# Substitutions in a nanobody against thiamine-phosphate synthase

The target was thiamine-phosphate synthase from Verrucomicrobiota: MKKFNLHLYLVTDEASKCRLSLLETVRKAADGGVTIVQYRSTNPDAGTCYREALPIRDFLASRGIPFIVNNRIDLALALEADGVHIGQRDLPVPSVRAMIGPDKILGLSVSNKEQLRAVDASLVDYLGMGPVFPTISKLNAPPVLGVEGFAALASQSPLPVVAIGGLDAERARQVRATGTASGIAVVSAICGAENPETAARALA

The starting binder was a nanobody (VHH) of 115 residues: QLQLVESGGGLVQAGGSMRLSCAASRNIDGYYNGWHRQAPGKQRELVAKIGKKLIYYADSVKGRFTISRDNTKNTVYLQMNSLKVEDTAVYYCAANEIGYALFYWGQGTQVTVSS

Predicted starting complex, target first:
């Protein structure tokens, strides 16, 4: 397994929600201390996503920062991503591992004890746990864990854990203070910031 | 590369006690350290985990097992009291550098609890 740093994990937002271009947002976030980046888009047009993500992939490779693709295994393979991140409604973990091979990074979202218990730690490299704090207008969102609920769940993990969901600089400090997370992940705290570099530094 | 070597396993009667040790080849202060076990025919399971502000025990061992570490000796311990036949397994020491997604494993040590 390749060693990679989970300390500050950027998950991209839609380009329309960033104050700068998506690529420039990622560049400044990297300057601010982001250690791993996940490309995440709701756009169903794979060709558009590929063209948007390719310069991001190239930039991250030049910096030695792992490039992860959310949900879409075919897109990840086409972009030659360093790994994929999947949720509970995506393809089964054994199938995804077979498709991406033994050497690519595989992350899995879990939000409760039952999902954690089902994890095959031999196939998955890290877990995303959340939402730690409320997210707006998500009818299908799992229940909010809170800092105490997050810490209790993360303590049980046989794998490194990244906290996600409603995090900003203050909330990230609370999560890091639990001593149970390997990293924190953010979307809007960096992507929606006037200065992504400064925002990333505050979260590091 | 971080190397981990377990010791202290063996045969013990039910109700007895045993202490496992895991010697690390270098400083472990920046790591989560854990003990896992694998019983015959079962998946490997996390038994106990220790970090800077974290101590976790599986429900099956709470009150009977204690994890500790001595950073000056780069050693992690598992004190196992009131042992049951169900505790029979190969016990593995694990270390995971905080902030990174890479685990180091020991070779395992057999613990056998006789009735």
């Amino acid at each position: 397994m390749k060693k990679f740093n989970l300390h500050l994990y950027l998950v991209t937002d839609e380009a329309s929600k960033c104050r700068l271009s998506l690529l420039e947002t990622v560049r400044k976030a990297a300057d601010g201390g982001v250690t791993i980046v996940q490309y995440r888009s709701t756009n169903p047009d794979a060709g558009t996503c590929y063209r948007e993500a390719l310069p991001i992939r190239d930039f991250l490779a030049s910096r030695g920062i792992p490039f992860i693709v959310n949900n879409r295994i075919d897109l990840a393979l086409a972009l030659e991503a360093d790994g994929v991140h999947i949720g509970q409604r995506d393809l089964p973990v054994p199938s995804v591992r077979a498709m991406i091979g033994p050497d690519k990074i595989l992350g899995l979202s879990v939000s409760n004890k039952e999902q954690l218990r089902a994890v095959d730690a031999s196939l998955v490299d890290y877990l995303g746990m959340g939402p730690v704090f409320p997210t707006i207008s998500k009818l299908n969102a799992p229940p909010v864990l809170g800092v105490e609920g997050f810490a209790a769940l993360a303590s049980q993990s046989p794998l490194p854990v990244v906290a996600i969901g409603g995090l900003d600089a203050e909330r990230a400090r609370q999560v890091r203070a639990t001593g149970t997370a390997s990293g924190i992940a953010v979307v809007s705290a960096i992507c929606g910031a006037e200065n992504p570099e400064t925002a990333a530094r505050a979260l590091a | 590369q971080l190397q981990l070597v377990e010791s202290g396993g063996g045969l013990v009667q039910a109700g007895g006690s045993m202490r496992l040790s895991c010697a690390a080849s270098r400083n472990i202060d920046g790591y989560y350290n854990g003990w896992h076990r694998q019983a015959p025919g079962k998946q490997r399971e996390l038994v106990a985990k220790i970090g800077k502000k974290l101590i976790y025990y599986a429900d099956s061992v709470k009150g009977r097992f204690t994890i500790s570490r001595d950073n000056t000796k780069n050693t992690v311990y598992l004190q196992m009291n009131s042992l049951k036949v169900e505790d029979t397994a190969v016990y593995y020491c694990a270390a995971n550098e905080i902030g990174y997604a890479l685990f180091y494993w020991g070779q395992g040590t057999q613990v056998t609890v006789s009735s």

The site comprised the target's N-terminal segment (M1 to H7), two stretches running from helix into loop (A154 to P160 and A177 to S182), and the nearby D120 and D125. In the starting design, the binder's CDR3 lay along the N-terminal segment and reached target L159 and P160. CDR2 met the helix end around target S155, and CDR1 met the loop around target G179. Residues are numbered sequentially along each chain, without an antibody scheme.

All structures and binding outcomes were model predictions, and experiments might show otherwise. Each round began from the best design so far, termed the reference.

## Round 1: K49Y and A101Y

Predicted binding by the K49Y and A101Y variant trailed far behind that of the starting design. In CDR2, K49 had hydrogen-bonded to the backbone of target A154, S155 and S157. In CDR3, A101 had paired with the backbone of target F4 and nestled against F4 and L6. The variant could not be placed reliably on the target. Lost hydrogen bonds or crowding could each have been responsible, but neither substitution was tested alone.

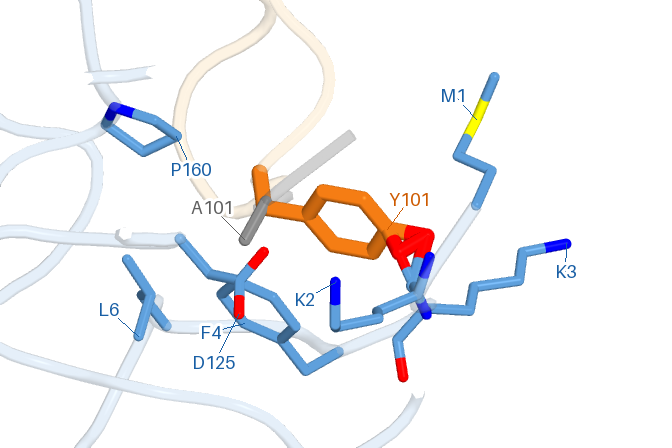
Binder substitution A101Y near target F4 and L6, with the old side chain in gray, the new one in orange and target residues in blue. Only one of the repeated predictions is pictured each time, with dashes for its possible hydrogen bonds; the text goes by what most predictions agree on, which may be fewer bonds.

## Round 2: Y32H

Computed affinity following Y32H turned out higher, and the variant became the reference. The CDR1 tyrosine had hydrogen-bonded to the backbone of target G179 and A181 while resting against G179 and T180. Histidine kept only the bond to G179 and the contact with T180. Its smaller polar ring may have fitted this loop more comfortably, although the contacts alone did not explain the gain.

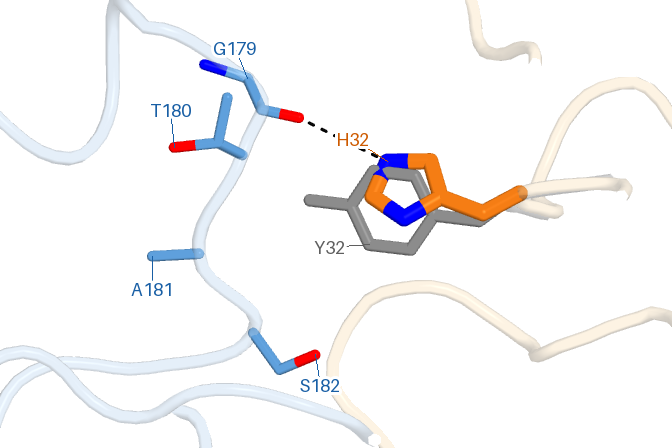
Binder substitution Y32H beside target G179, T180 and A181.

## Round 3: N96V

The substitution N96V was made in CDR3, and the predicted outcome for binding was a steep decline. Asparagine had only grazed target P160 and S182, yet with valine no dependable complex emerged. Such light contacts did not account for the loss. Possibly the branched, nonpolar side chain disturbed the shape of CDR3.

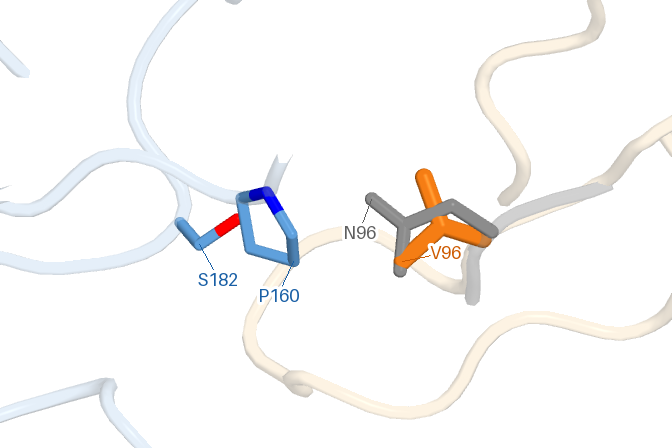
Binder substitution N96V near target P160 and S182.

## Round 4: Y100R

Upon Y100R, the complex was predicted to form far less readily. The CDR3 tyrosine had lain across target K3, F4 and N5, whereas the arginine variant found no well-defined placement. A flexible cation was probably a poor replacement for a flat ring, particularly beside the positively charged target K2 and K3.

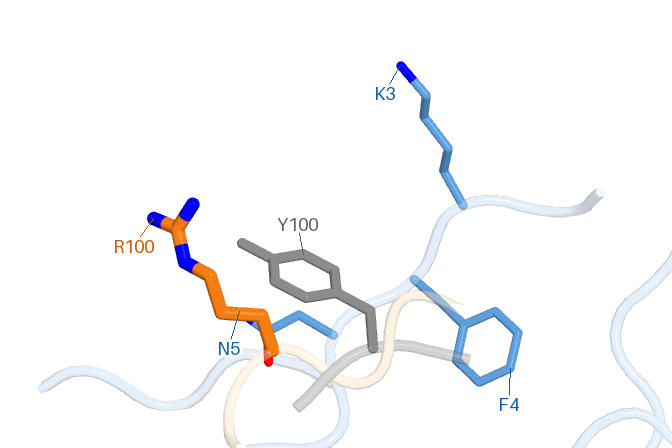
Binder substitution Y100R against target K3, F4 and N5.

## Round 5: Y100H

With Y100H, the binder was predicted to hold the target less tightly. Histidine still touched target N5 but gave up the tyrosine's contacts with K3 and F4. The smaller ring was probably unable to span this extended stretch of chain.

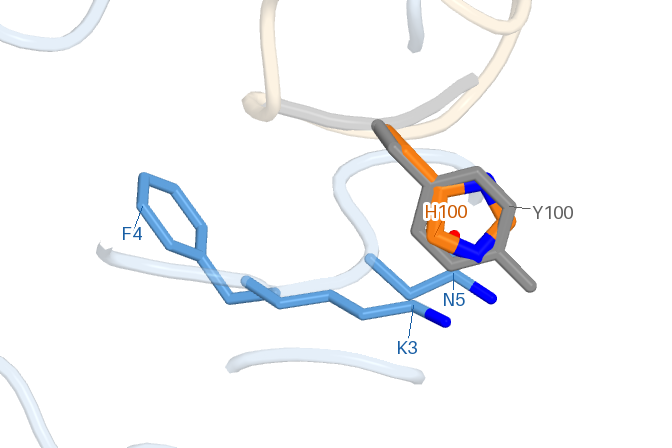
Binder substitution Y100H beside target K3, F4 and N5.

## Round 6: Y100L

Modelled binding by the Y100L variant fell short of that of the reference. Like histidine, leucine retained target N5 and lost K3 and F4. Since a polar ring and an aliphatic group behaved alike, reach and shape seemed to matter more here than hydrophobicity alone.

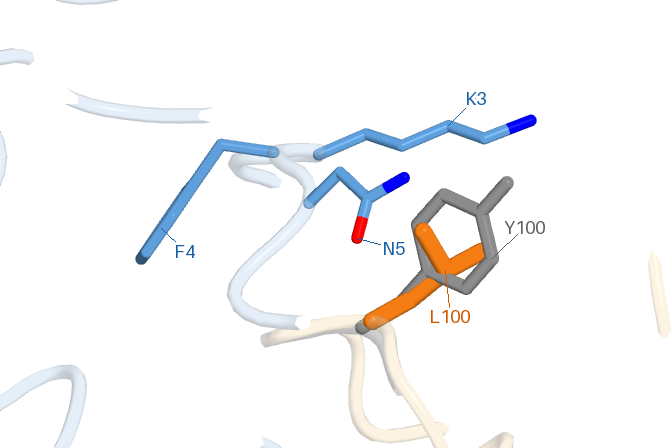
Binder substitution Y100L alongside target K3, F4 and N5.

## Round 7: Y100F

Predicted affinity following Y100F turned out lower. Phenylalanine, which lacks only the tyrosine hydroxyl, stayed against target K3 and N5 but no longer met F4. An aromatic ring was therefore apparently insufficient, and the hydroxyl may have supplied useful length or polarity. The reference kept Y100.

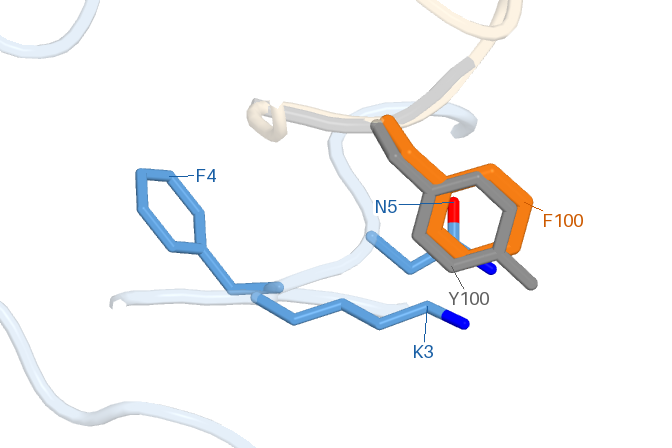
Binder substitution Y100F near target K3, F4 and N5.

## Round 8: G99A and Y100T

G99A and Y100T were introduced together, and the result was a large decline in predicted binding. Binder G99 had formed a backbone hydrogen bond with target L6, whereas alanine merely brushed N5, H7 and S182. Threonine exchanged the tyrosine's contacts with target K3 to N5 for a backbone hydrogen bond to S182.

Binder A101 also lost its bond to target F4, and binder L102 left target M1. New contacts, from binder Q43 to target D120 and binder Y104 to target M1, did not compensate. CDR3 seemed to have slipped from its pairing, though neither substitution could be blamed individually.

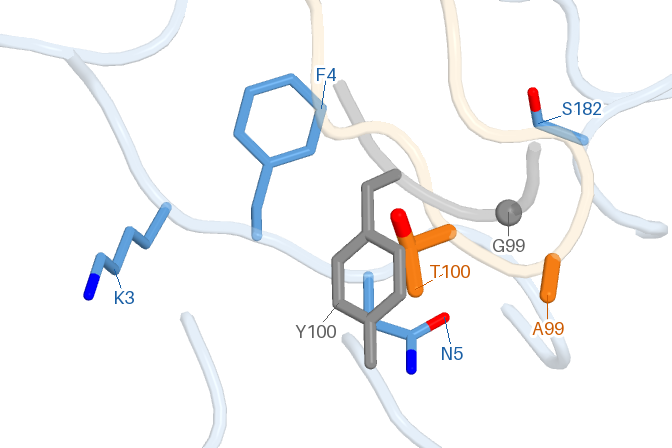
Binder substitutions G99A and Y100T with target K3, F4, N5 and S182.

## Round 9: F103D

Upon F103D, the modelled complex formed much less readily. The CDR3 phenylalanine had covered target P158, L159 and P160, and the aspartate variant had no trustworthy binding arrangement. Burying a carboxylate against proline and leucine costs hydration without supplying a partner, and the nearby target D125 may have added repulsion.

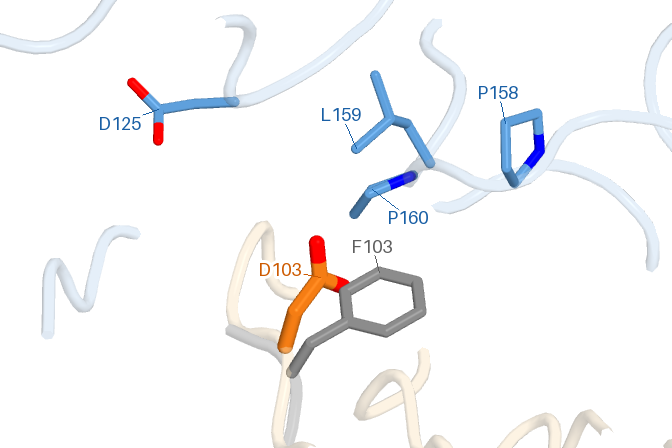
Binder substitution F103D near target D125, P158, L159 and P160.

## Round 10: F103H

With F103H, the binder was expected to bind far less tightly. Histidine only skimmed target P158, L159 and P160, against which phenylalanine had been seated. Together with the aspartate result, this suggested that the patch needed a nonpolar partner, a role that a polar ring could not fill.

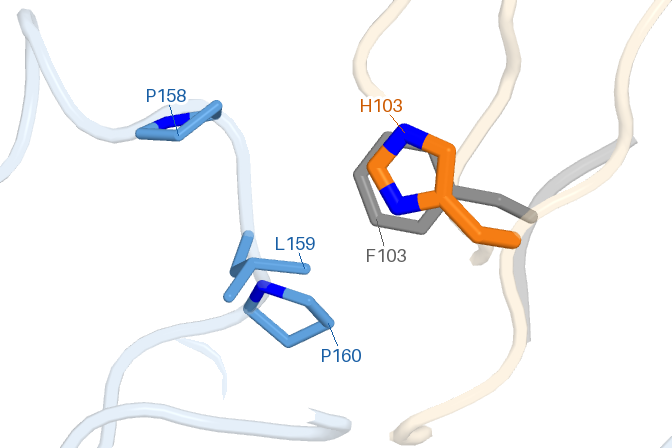
Binder substitution F103H facing target P158, L159 and P160.

## Round 11: G30N and Y100W

Predicted binding by the G30N and Y100W variant surpassed that of the reference, and both substitutions were carried forward alongside Y32H. Position 30 in CDR1 made no persistent target contact as either glycine or asparagine. Tryptophan preserved the tyrosine's contacts with target K3, F4 and N5, while binder L54 gained a contact with target T180.

The broad indole ring was a plausible source of the gain, given the results for smaller residues. Neither substitution was isolated, however, so an effect of N30 on loop shape remained possible.

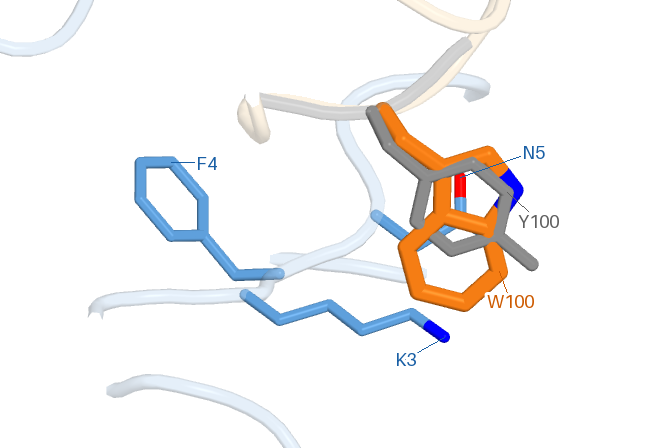
Binder substitution Y100W against target K3, F4 and N5.

## Round 12: F103I

Computed affinity following F103I proved higher, and this variant became the reference. Phenylalanine had by then been touching target L159 and P160, and isoleucine met the same residues. Aromaticity was evidently dispensable. A compact aliphatic side chain may have fitted the nonpolar patch better, although the unchanged contacts could not establish this.

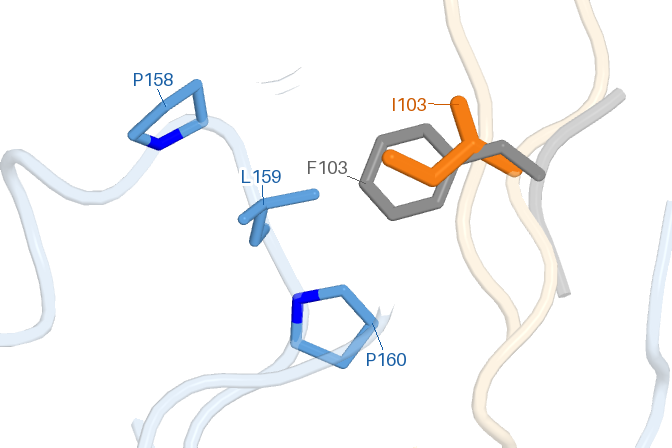
Binder substitution F103I beside target P158, L159 and P160.

## Round 13: E97D

The CDR3 substitution E97D was made, and predicted binding declined sharply. Although E97 had formed a salt bridge with target K3 in the starting design, it had no lasting target contact in the reference, and aspartate had none either. The contacts thus left the result unexplained. Shortening the side chain may have altered the loop's internal support or its longer-range electrostatics.

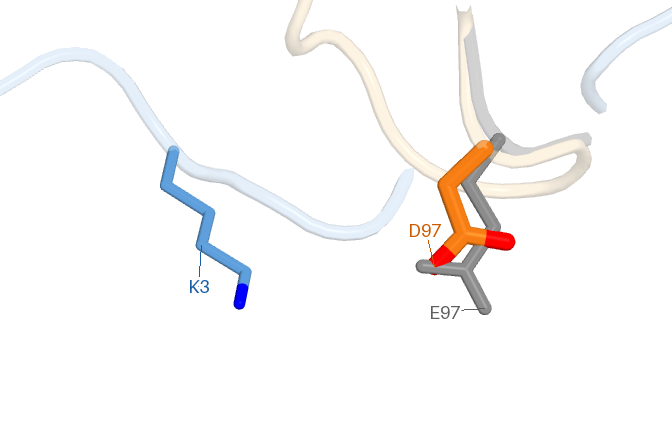
Binder substitution E97D near target K3.

## Round 14: Y56H

Upon Y56H, the complex was predicted to form about as readily as before. Histidine lay against target S155 and Q156, as the CDR2 tyrosine had, and binder Q43 gained a contact with target D120. This polar helix end appeared to accept either ring. The reference retained Y56.

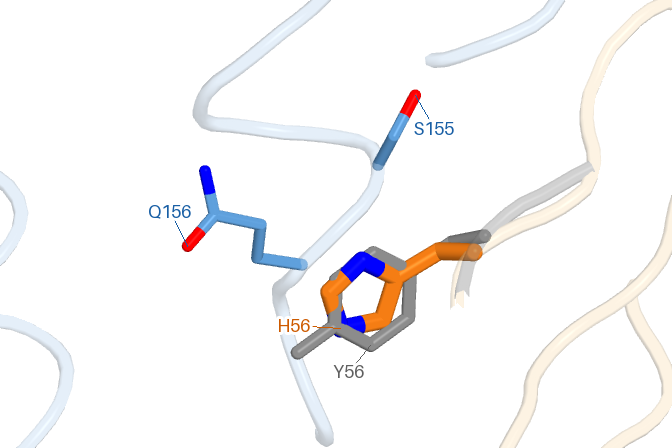
Binder substitution Y56H alongside target S155 and Q156.

## Round 15: W100S

With W100S, the binder appeared in the prediction to bind much less tightly. The tryptophan's contacts with target K3, F4 and N5 disappeared, leaving a backbone hydrogen bond to target S182, as seen earlier with threonine. Because binder G99 was unchanged this time, a small polar residue at position 100 was enough by itself to cause a large loss.

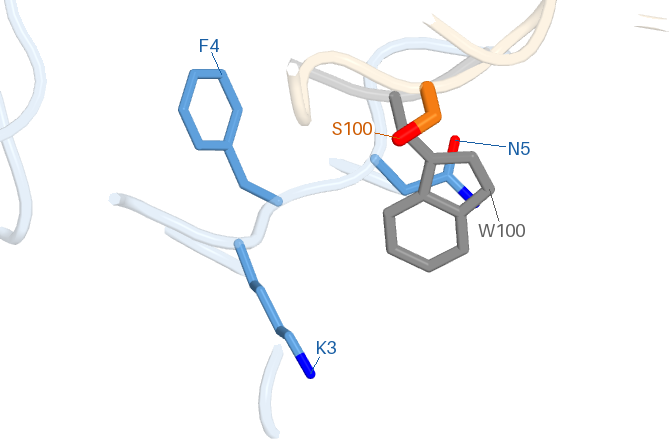
Binder substitution W100S near target K3, F4 and N5.

## Round 16: H32T

Modelled binding by the H32T variant trailed that of the reference. Histidine had hydrogen-bonded to the backbone of target G179 and leaned on T180, whereas threonine maintained no contact with the target. Although threonine can also donate a hydrogen bond, it was probably too short to reach this loop from CDR1.

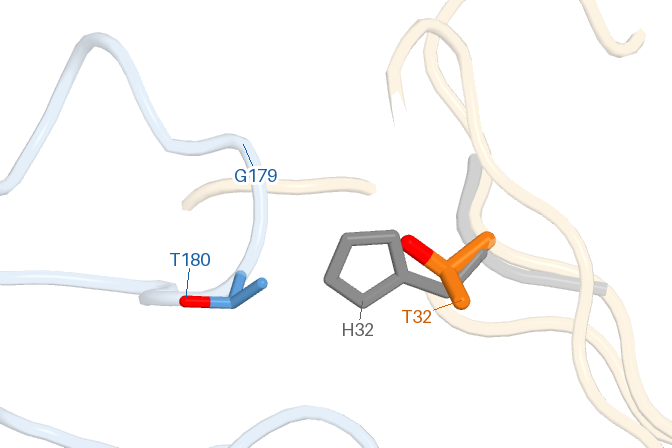
Binder substitution H32T beside target G179 and T180.

## Round 17: K49R

Predicted affinity following K49R turned out far lower. Lysine had bonded to the backbone of target A154, S155 and S157 and rested against S155, but arginine kept only the bond to S157. Added contacts from binder L46 to target Q156 and binder L54 to target A151 did not offset this. The end of a helix exposes backbone carbonyls, which the compact ammonium group of lysine probably engaged better than the flat guanidinium group could, despite their equal charge.

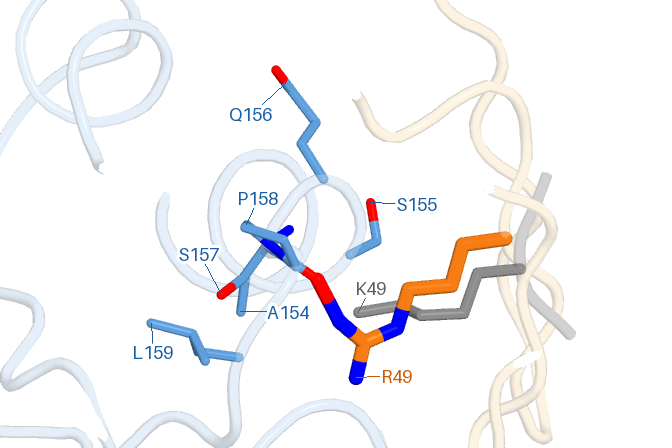
Binder substitution K49R at the target stretch from A154 to L159.

## Round 18: L54T

L54T was introduced into CDR2, and the computed outcome for binding was a decline. Leucine had bridged target S155 and T180, whereas threonine touched only T180. The longer nonpolar side chain presumably filled the space between these two parts of the site, and L54 was retained.

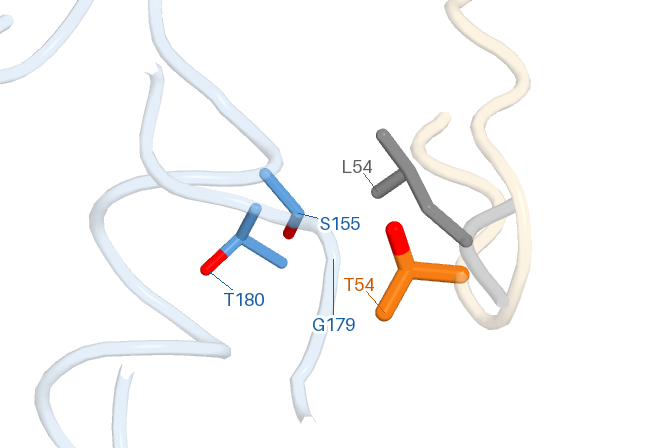
Binder substitution L54T near target S155, G179 and T180.

## The design carrying G30N, Y32H, Y100W and F103I

The best design overall was the reference established in round 12, whose predicted binding was far better than that of the starting nanobody.

Its sequence was: QLQLVESGGGLVQAGGSMRLSCAASRNIDNYHNGWHRQAPGKQRELVAKIGKKLIYYADSVKGRFTISRDNTKNTVYLQMNSLKVEDTAVYYCAANEIGWALIYWGQGTQVTVSS

Its interface was modelled with confidence. Around the positions tested, binder framework residues H36 and L46 lay against target P158, and binder L102 met target M1 and K3. Binder K53 hydrogen-bonded to the backbone of target A177 and touched T178.

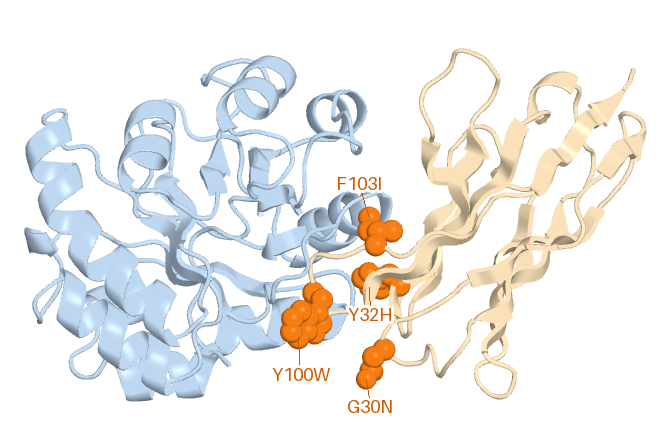
The final complex, with the target in pale blue, the binder in pale orange and side chains that differ from the start as orange spheres.

## What the predictions favored at this site

The predictions favored a CDR3 whose G99 and A101 paired with the backbone of target L6 and F4. Between them, binder position 100 needed a large aromatic residue, tryptophan or tyrosine, able to cover target K3 to N5. Position 103 needed a nonpolar side chain against target L159 and P160, with isoleucine preferred to phenylalanine.

In the other binder loops, the preferred residues were lysine at 49 for the backbone at the helix end, leucine at 54 to bridge target S155 and T180, and histidine at 32 to reach target G179. Position 56 accepted tyrosine or histidine.

The changes to avoid were smaller or cationic residues at binder position 100, polar or charged residues at 103, and shortening to threonine at 32 or 54. The predictions also favored leaving binder K49, N96 and E97 intact, since neither conserving a charge nor choosing a residue with little target contact made a substitution safe.